Researcher: The target is the bacterial endoribonuclease YoeB: MKNKHFTENGWKDYLFQKQNDREILKKINLLIADICENGTTGIGKPEPLTGRMEGCWSRRINDKDRLVYCMDDDNIYILSCRFHDD

The starting binder is a nanobody, numbered sequentially along its chain rather than by an antibody scheme: EVQLQESGGGLVQAGGSLRLSCAASGSIAGAALIGWYRQAPGKQREVVAVIFTGGDPKYVDSVKGRFTISRDNAKNTVYLQMNSLKPEDTAVYYCNVEFLDDDGTEEWGKGTLVTVSS

Folding the sequences together gives this model.
């Protein structure tokens, strides 16, 4: 349906979770699939972001971690899938 | 149940090339992620190269420009072309597939040894 693109930070987050937490990775994969199907509605409490991230959305992975993405008609861009306090 | 079988490992001199293949017993078209990982003796398994379905290949910095990952969905096969090999590339190379399903299924191959002599 849509093409997936990971930014450098997004793919490093994904691989970190693959190495460290199978349950988090499973959730990330389900969220990405839901985003491909539904865009800005669906599981994980989709919320629009504001400020410098305006035009992007988040989905909840767990209490701490969020999947941050933006999209156009044909593409999904994964910017982050791990909490970053920096 | 998809099973993965790696081939193409062996002994090669530094500066040489090898091509690894990973044949899957079933369809990998529905995979979320397909990739190659390696483990040197005494070290943790590390990512080498991955393809996100619907995305561009990604590489660890130490292999950029030297290694190329590719896939042939019709043959259910993933390849790793390794050029300009260095002794530090010596490791067991593993193929991995992450399936996009509710169970979070992943499959690992048994590994193929690559030894790069100086």
């Amino acid at each position: 349906m849509k093409n997936k693109h990971f930014t450098e930070n997004g793919w490093k987050d994904y691989l970190f979770q693959k190495q460290n937490d199978r349950e988090i990775l499973k959730k990330i994969n389900l969220l990405i699939a839901d985003i491909c199907e539904n865009g800005t509605t669906g599981i994980g409490k989709p919320e629009p972001l504001t400020g410098r991230m305006e035009g992007c959305w988040s989905r909840r992975i767990n209490d701490k971690d969020r999947l941050v993405y933006c999209m156009d008609d044909d593409n999904i861009y994964i910017l982050s899938c791990r909490f970053h306090d920096d | 149940e998809v099973q993965l079988q790696e081939s193409g490992g062996g002994l090669v001199q530094a500066g040489g090339s090898l091509r690894l293949s990973c044949a899957a017993s079933g369809s990998i078209a529905g995979a979320a992620l397909i990739g190659w990982y390696r483990q040197a003796p005494g070290k943790q398994r590390e990512v080498v190269a991955v393809i996100f379905t619907g995305g561009d290949p990604k590489y660890v910095d130490s292999v950029k420009g030297r290694f190329t990952i590719s896939r042939d969905n019709a043959k259910n096969t993933v390849y790793l072309q390794m050029n300009s090999l260095k002794p530090e590339d010596t490791a067991v190379y593993y193929c991995n597939v992450e399936f996009l399903d509710d169970d979070g299924t992943e499959e690992w191959g048994k590994g193929t040894l690559v030894t790069v002599s100086s």

Where do they meet?

Modeller: The structures and binding effects here all come from computation, and none is measured. The binder's CDR2 lies against the target's N-terminal strand, at Lys4 and Phe6, and against its helical Trp11 and Tyr14. CDR1, CDR3 and some framework residues cover a helical surface bearing target Lys18, Arg22, Lys26 and Asn29.

Researcher: The first step is p.Asp101Ile in CDR3, where the aspartate only grazes target Leu30. Is the variant a stronger binder?

Modeller: No, it is predicted to be weaker, so the starting design remains the parent, the best so far. Isoleucine does rest against Leu30, but perhaps that contact cannot repay placing a hydrophobic group at the interface's edge.

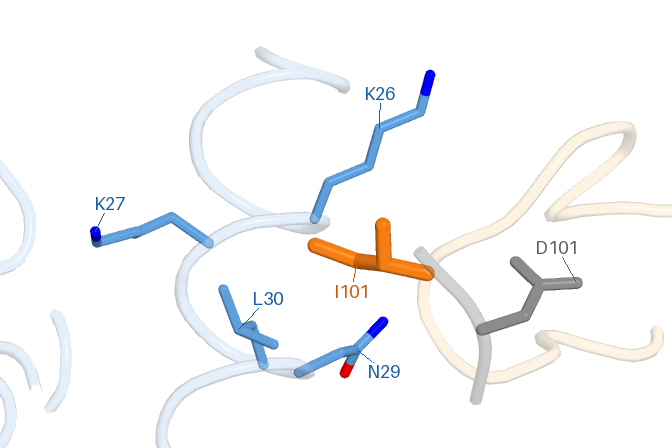
The p.Asp101Ile site near target Lys26, Asn29 and Leu30, with the old side chain gray, the new one orange and target residues blue. Dashes in these pictures mark polar contacts in a single prediction; the text follows the consensus of the predictions, so the two can differ.

Researcher: Next comes p.Val50Leu/p.Gly54Asp/p.Asp103Glu/p.Glu106Asp. In CDR2, Val50 touches target Trp11, and Gly54 bonds backbone to backbone with target Lys4. In CDR3, Asp103 skims target Lys26, and Glu106 forms salt bridges with target Lys18 and Arg22. Does the binder hold on any differently?

Modeller: Yes, it loses hold in the model, and the parent stays. Leu50 adds target Leu15 and Asp54 pairs with Lys4's charge, but two backbone bonds to Lys4 and both salt bridges from position 106 disappear. Those losses may outweigh the gains, though no single substitution can be blamed.

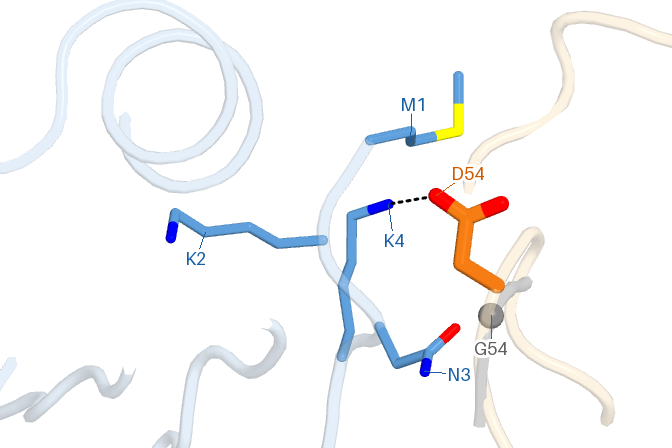
The p.Gly54Asp site beside target Met1 through Lys4.

Researcher: How does p.Asp101Asn, replacing the aspartate that brushes target Leu30, compare with the parent?

Modeller: Its predicted affinity matches closely, and it is not kept. Asparagine makes no lasting target contact. Together with the isoleucine result, this suggests that polarity suits the position and charge is optional.

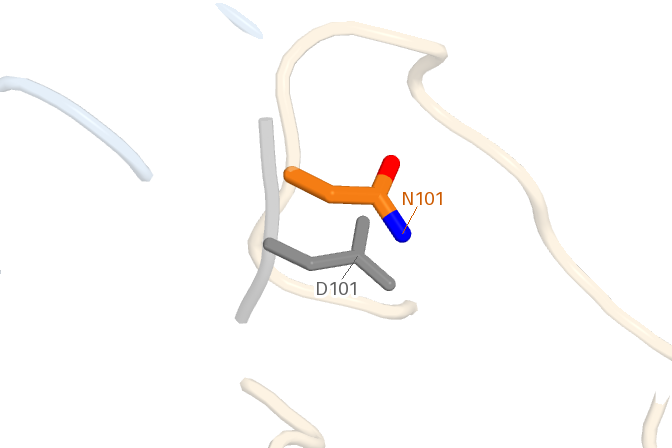
The p.Asp101Asn site, with no target residue near enough to draw.

Researcher: Gly104 in CDR3 hydrogen-bonds to target Arg22 through its backbone. Does binding survive p.Gly104Val intact?

Modeller: Yes, it is computed to be about the same, so glycine stays. Valine keeps the bond and nestles against target Arg22, Leu25 and Lys26. Elsewhere, two backbone bonds to target Lys4 and the binder's Glu98 salt bridge to Arg22 are lost, possibly cancelling the gains.

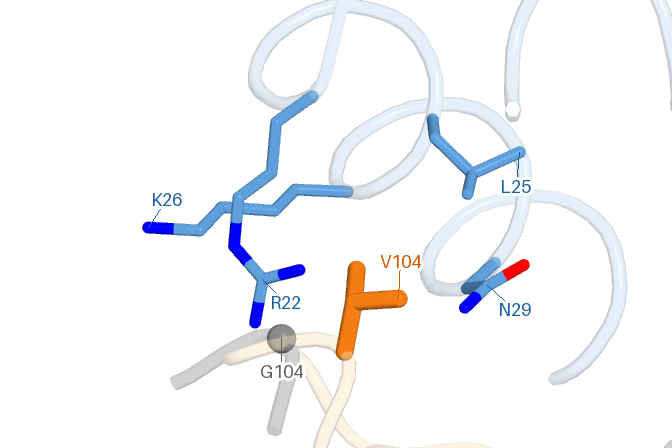
The p.Gly104Val site among target Arg22, Leu25, Lys26 and Asn29.

Researcher: Leu100 in CDR3 lies against target Asn29 and Ala33. Is p.Leu100Val a stronger binder?

Modeller: Yes, it is predicted to be much stronger and becomes the parent. Valine keeps Asn29 and gives up Ala33, so the contacts don't explain the gain. A shorter side chain may let the loop settle more comfortably against the helix.

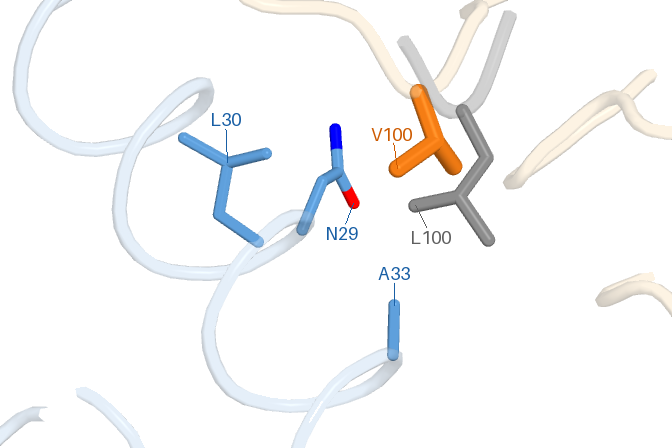
The p.Leu100Val site facing target Asn29, Leu30 and Ala33.

Researcher: Leu33 in CDR1 sits against target Tyr14 and Lys18. With p.Leu33Asp, does the hold change?

Modeller: Yes, the modelled hold improves, and this is the new parent. Aspartate hydrogen-bonds to Tyr14 and forms a salt bridge with Lys18, while the binder's Asn96, Glu98 and Glu106 lose their bonds to that lysine. Framework Val47 also gains contact with target Lys18 and Gln19. A carboxylate probably suits the neighbouring hydroxyl and ammonium groups better than leucine does.

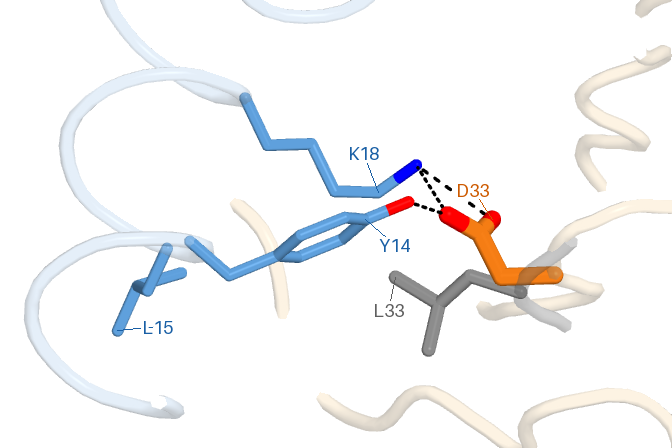
The p.Leu33Asp site beside target Tyr14, Leu15 and Lys18.

Researcher: Lys58 in CDR2 bonds to the backbone of target Phe6 and lies along that residue and target Trp11. How does p.Lys58Gln compare?

Modeller: It falls far short of the parent in predicted affinity and is dropped. Glutamine retains only Trp11, and the binder's Val47 and Val60 also lose contacts. Lysine's length probably lets it cover both aromatic residues while its tip reaches the backbone.

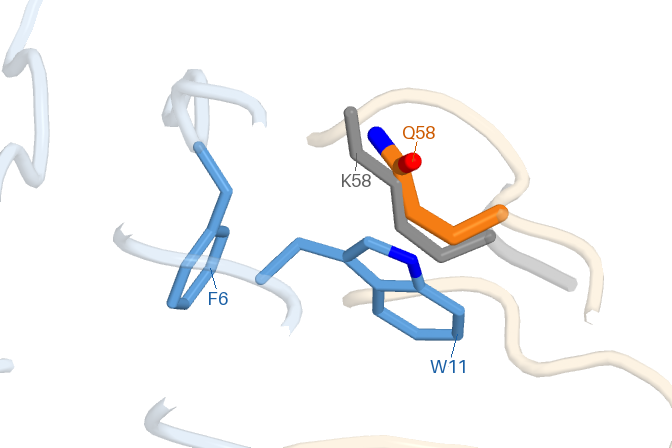
The p.Lys58Gln site near target Phe6 and Trp11.

Researcher: Take p.Ala32Ser/p.Val50Ile/p.Gly54Tyr/p.Val100Gly. The binder's Ala32 touches target Asn29, Val50 meets target Trp11 and Lys18, Gly54 bonds to target Lys4's backbone, and Val100 touches target Asn29 and Leu30. Does binding survive intact?

Modeller: No, it is predicted to weaken, so the parent stands. Ile50 keeps the same partners, and Tyr54 keeps the bond while adding target Met1. However, Ser32 and Gly100 hardly reach the target, and the binder's Asp33 loses target Tyr14. Looser packing around Asn29 is a plausible cause, but the substitutions aren't separated.

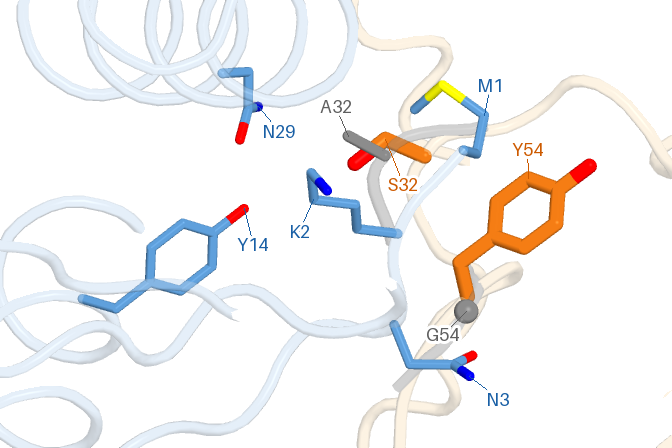
The p.Gly54Tyr and p.Ala32Ser sites, with target Met1, Lys2, Asn3, Tyr14 and Asn29.

Researcher: The parent's Asp33 hydrogen-bonds to target Tyr14 and pairs with target Lys18. Is p.Asp33Ser a stronger binder?

Modeller: No, the prediction is weaker binding, and aspartate stays. Serine, short and neutral, scarcely reaches either partner. The binder's Tyr37 and Glu98 pick up bonds to Lys18, but apparently cannot replace an acid at position 33.

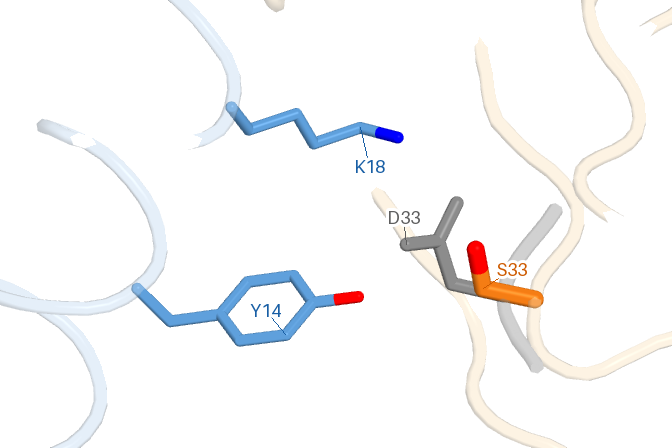
The p.Asp33Ser site next to target Tyr14 and Lys18.

Researcher: Asp102 in CDR3 uses its backbone to bond to target Lys26. Does p.Asp102Glu alter the hold?

Modeller: Not really; the computed hold is as before, and the parent is unchanged. Glutamate preserves the bond and reaches target Leu30. The main chain seems to do the work here, with extra length adding little.

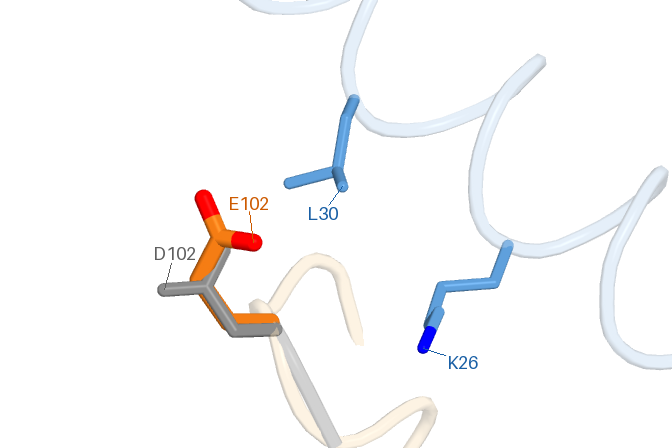
The p.Asp102Glu site near target Lys26 and Leu30.

Researcher: Gly55 in CDR2 makes only glancing contact with target Lys4. How does p.Gly55Arg compare with the parent?

Modeller: It falls short in predicted affinity and is set aside. Arginine finds no stable partner. The binder's Thr53 and Gly54 lose their backbone bonds to Lys4, although Ala32 gains one and Asp56 bonds to target Phe6's backbone. Glycine may permit a turn shape that arginine disturbs.

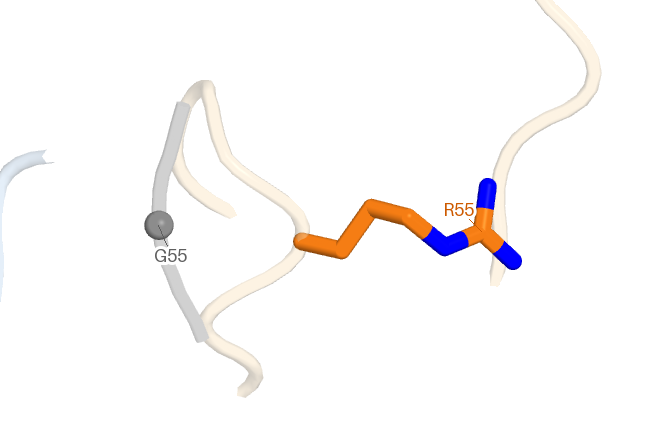
The p.Gly55Arg site, with the old binder overlaid on the new pose and no target residue near enough to draw.

Researcher: Back at Asp102, with its backbone bond to target Lys26, does binding survive p.Asp102Gln?

Modeller: Yes, it is predicted to stay level, and the parent is retained. Like glutamate, glutamine keeps the bond and touches target Leu30. Negative charge appears unnecessary here, as expected of a backbone contact.

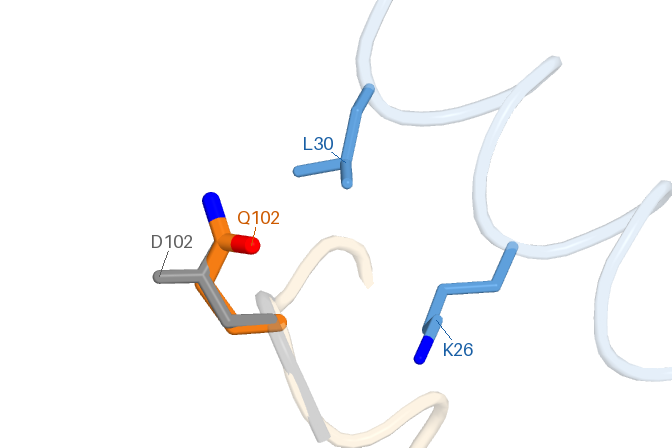
The p.Asp102Gln site alongside target Lys26 and Leu30.

Researcher: Is p.Asp33Trp, replacing the acid that engages target Tyr14 and Lys18, a stronger binder?

Modeller: No, it is modelled as much weaker and is discarded. Tryptophan still hydrogen-bonds to Tyr14 and touches both residues, but cannot form the salt bridge. Its bulk may also shift the binder, since framework Val47 loses target Gln19 and Val50 loses Lys18.

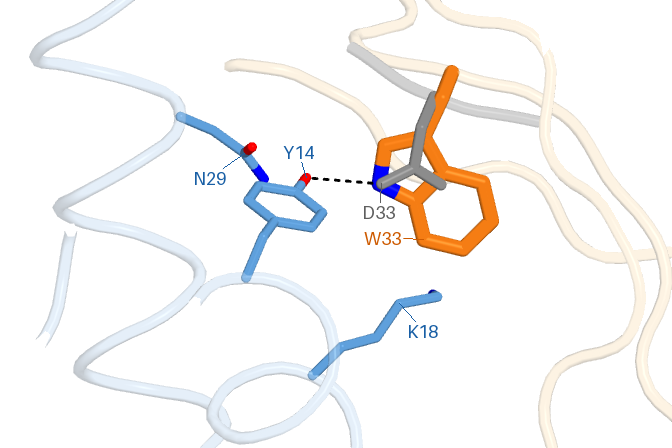
The p.Asp33Trp site among target Tyr14, Lys18 and Asn29.

Researcher: Now consider p.Ala32Ile/p.Thr53Val/p.Gly54Pro/p.Asp102Glu. The binder's Ala32 touches target Asn29, Thr53 and Gly54 make backbone bonds to target Lys4, and Asp102 makes one to target Lys26. Does it hold on any differently?

Modeller: Yes, it holds on better in the prediction, and all four substitutions enter the parent. The backbone bonds persist. The binder's Ile32 touches target Lys4, Asn29 and Ile32, while Pro54 lies against target Met1 and Asn3 and adds a bond to Lys4. The binder's Asp56 gains target Lys4 and His5, though Asp33 loses target Tyr14. Proline may stiffen CDR2 in a shape that fits the strand, but this step cannot assign credit.

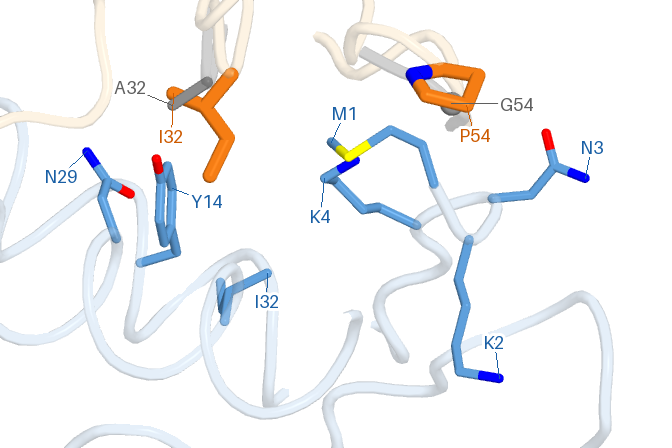
The p.Gly54Pro and p.Ala32Ile sites, with target Met1 through Lys4, Tyr14, Asn29 and Ile32.

Researcher: Glu98 in CDR3 forms salt bridges with target Lys18 and Arg22. How does p.Glu98Asp compare?

Modeller: It closely matches the parent's predicted affinity, so glutamate stays. Aspartate keeps both bridges, presumably because these long, flexible basic side chains can accommodate a shorter acid.

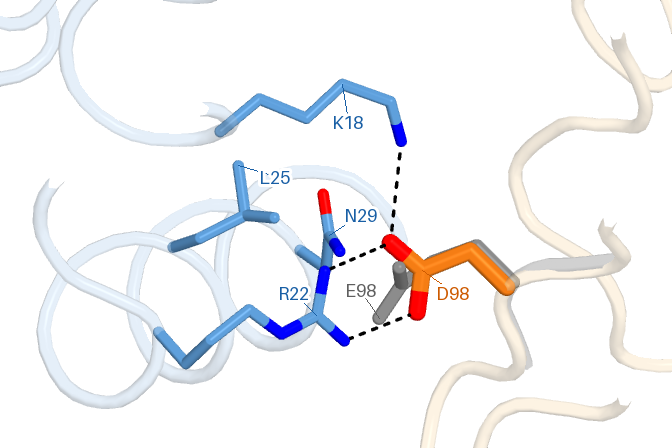
The p.Glu98Asp site facing target Lys18, Arg22, Leu25 and Asn29.

Researcher: In this parent, Asp33 still pairs with target Lys18. Does binding survive p.Asp33Lys?

Modeller: No, it is predicted to weaken sharply, and the variant is dropped. The model cannot place it reliably, so its contacts are unknown. Repulsion from Lys18 is a likely reason, consistent with aspartate outperforming leucine, serine and tryptophan here.

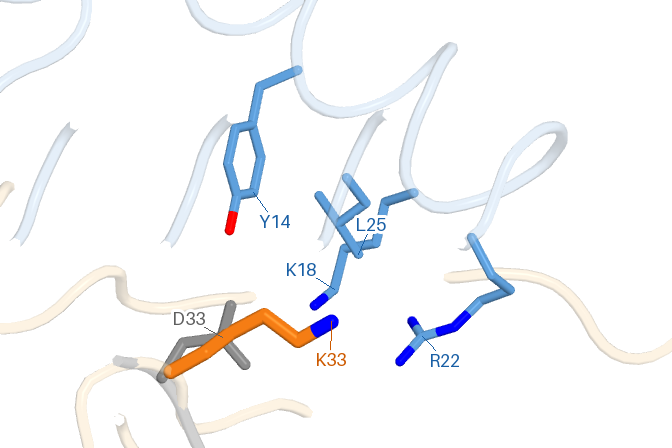
The p.Asp33Lys variant overlaid on the earlier design's pose, near target Tyr14, Lys18, Arg22 and Leu25.

Researcher: The binder's Ile32 touches target Lys4, Asn29 and Ile32. Is the reversion p.Ile32Ala a stronger binder?

Modeller: No, it is expected to bind about as well, and isoleucine stays. Alanine keeps Asn29 and bonds to Lys4 through its backbone. Since p.Asp102Glu alone was also neutral, the four-substitution gain probably comes from Val53, Pro54 or both.

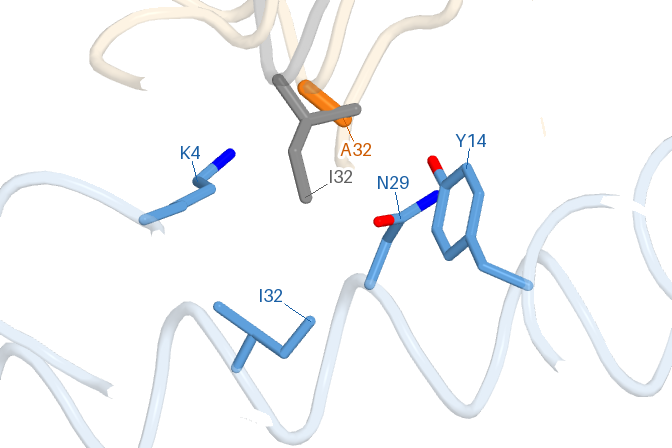
The p.Ile32Ala site among target Lys4, Tyr14, Asn29 and Ile32.

Researcher: Phe52 in CDR2 sits among target Lys4, Phe6, Trp11 and Tyr14. With p.Phe52Asn, does the hold change?

Modeller: Yes, the predicted hold drops greatly, so phenylalanine stays. Asparagine hydrogen-bonds to target Lys4, Tyr14 and Asn29, but packs against Phe6 alone, and the binder's Pro54 loses some strand contacts. Polar bonds, which compete with water, probably cannot replace a ring filling this aromatic cluster.

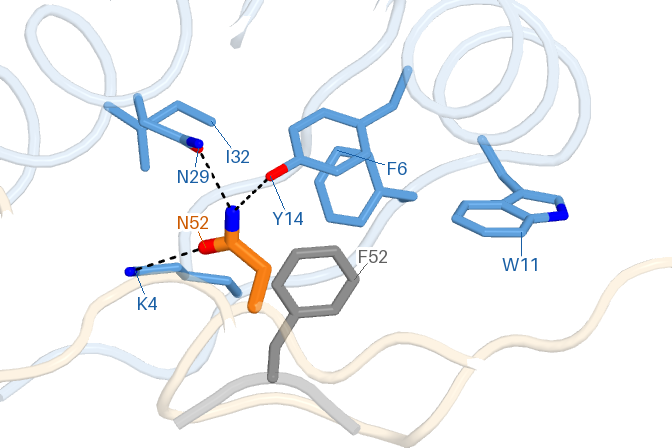
The p.Phe52Asn site surrounded by target Lys4, Phe6, Trp11, Tyr14, Asn29 and Ile32.

Researcher: Which design comes out best overall?

Modeller: It is the one carrying p.Ala32Ile/p.Leu33Asp/p.Thr53Val/p.Gly54Pro/p.Leu100Val/p.Asp102Glu, predicted to bind far better than the start, with a confidently modelled interface. Its sequence is: EVQLQESGGGLVQAGGSLRLSCAASGSIAGAIDIGWYRQAPGKQREVVAVIFVPGDPKYVDSVKGRFTISRDNAKNTVYLQMNSLKPEDTAVYYCNVEFVDEDGTEEWGKGTLVTVSS

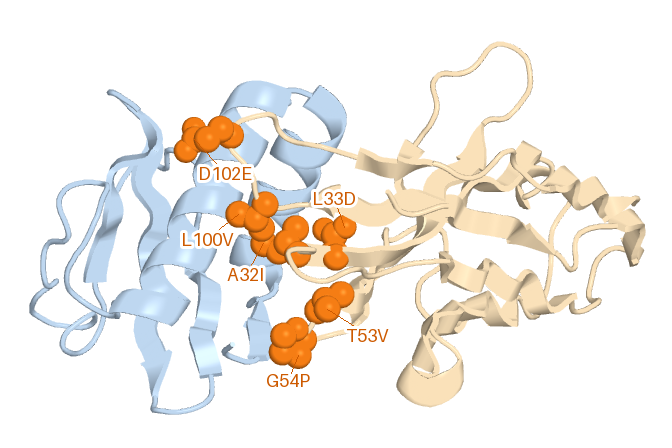
The final complex, with the target pale blue, the binder pale orange and side chains that differ from the start as orange spheres.

Researcher: What does this target want from a binder?

Modeller: The predictions favor phenylalanine at binder position 52 against target Phe6, Trp11 and Tyr14, lysine at 58 reaching target Phe6's backbone, and aspartate at 33 facing target Lys18. They favor compact valine over leucine at 100, and a CDR2 turn of Val53, Pro54 and Gly55 that keeps its backbone bonds to target Lys4.

There is more freedom elsewhere in the binder: either acid serves at 98, alanine or isoleucine at 32, glycine or valine at 104, and several polar residues at 102. The predictions argue against a neutral, bulky or positive residue at 33, a small polar one at 52, glutamine at 58, arginine at 55 and isoleucine at 101. Extra contacts alone are a poor guide, especially when they come at the cost of the aromatic packing, the salt bridge from position 33 or the bonds along the target's strand.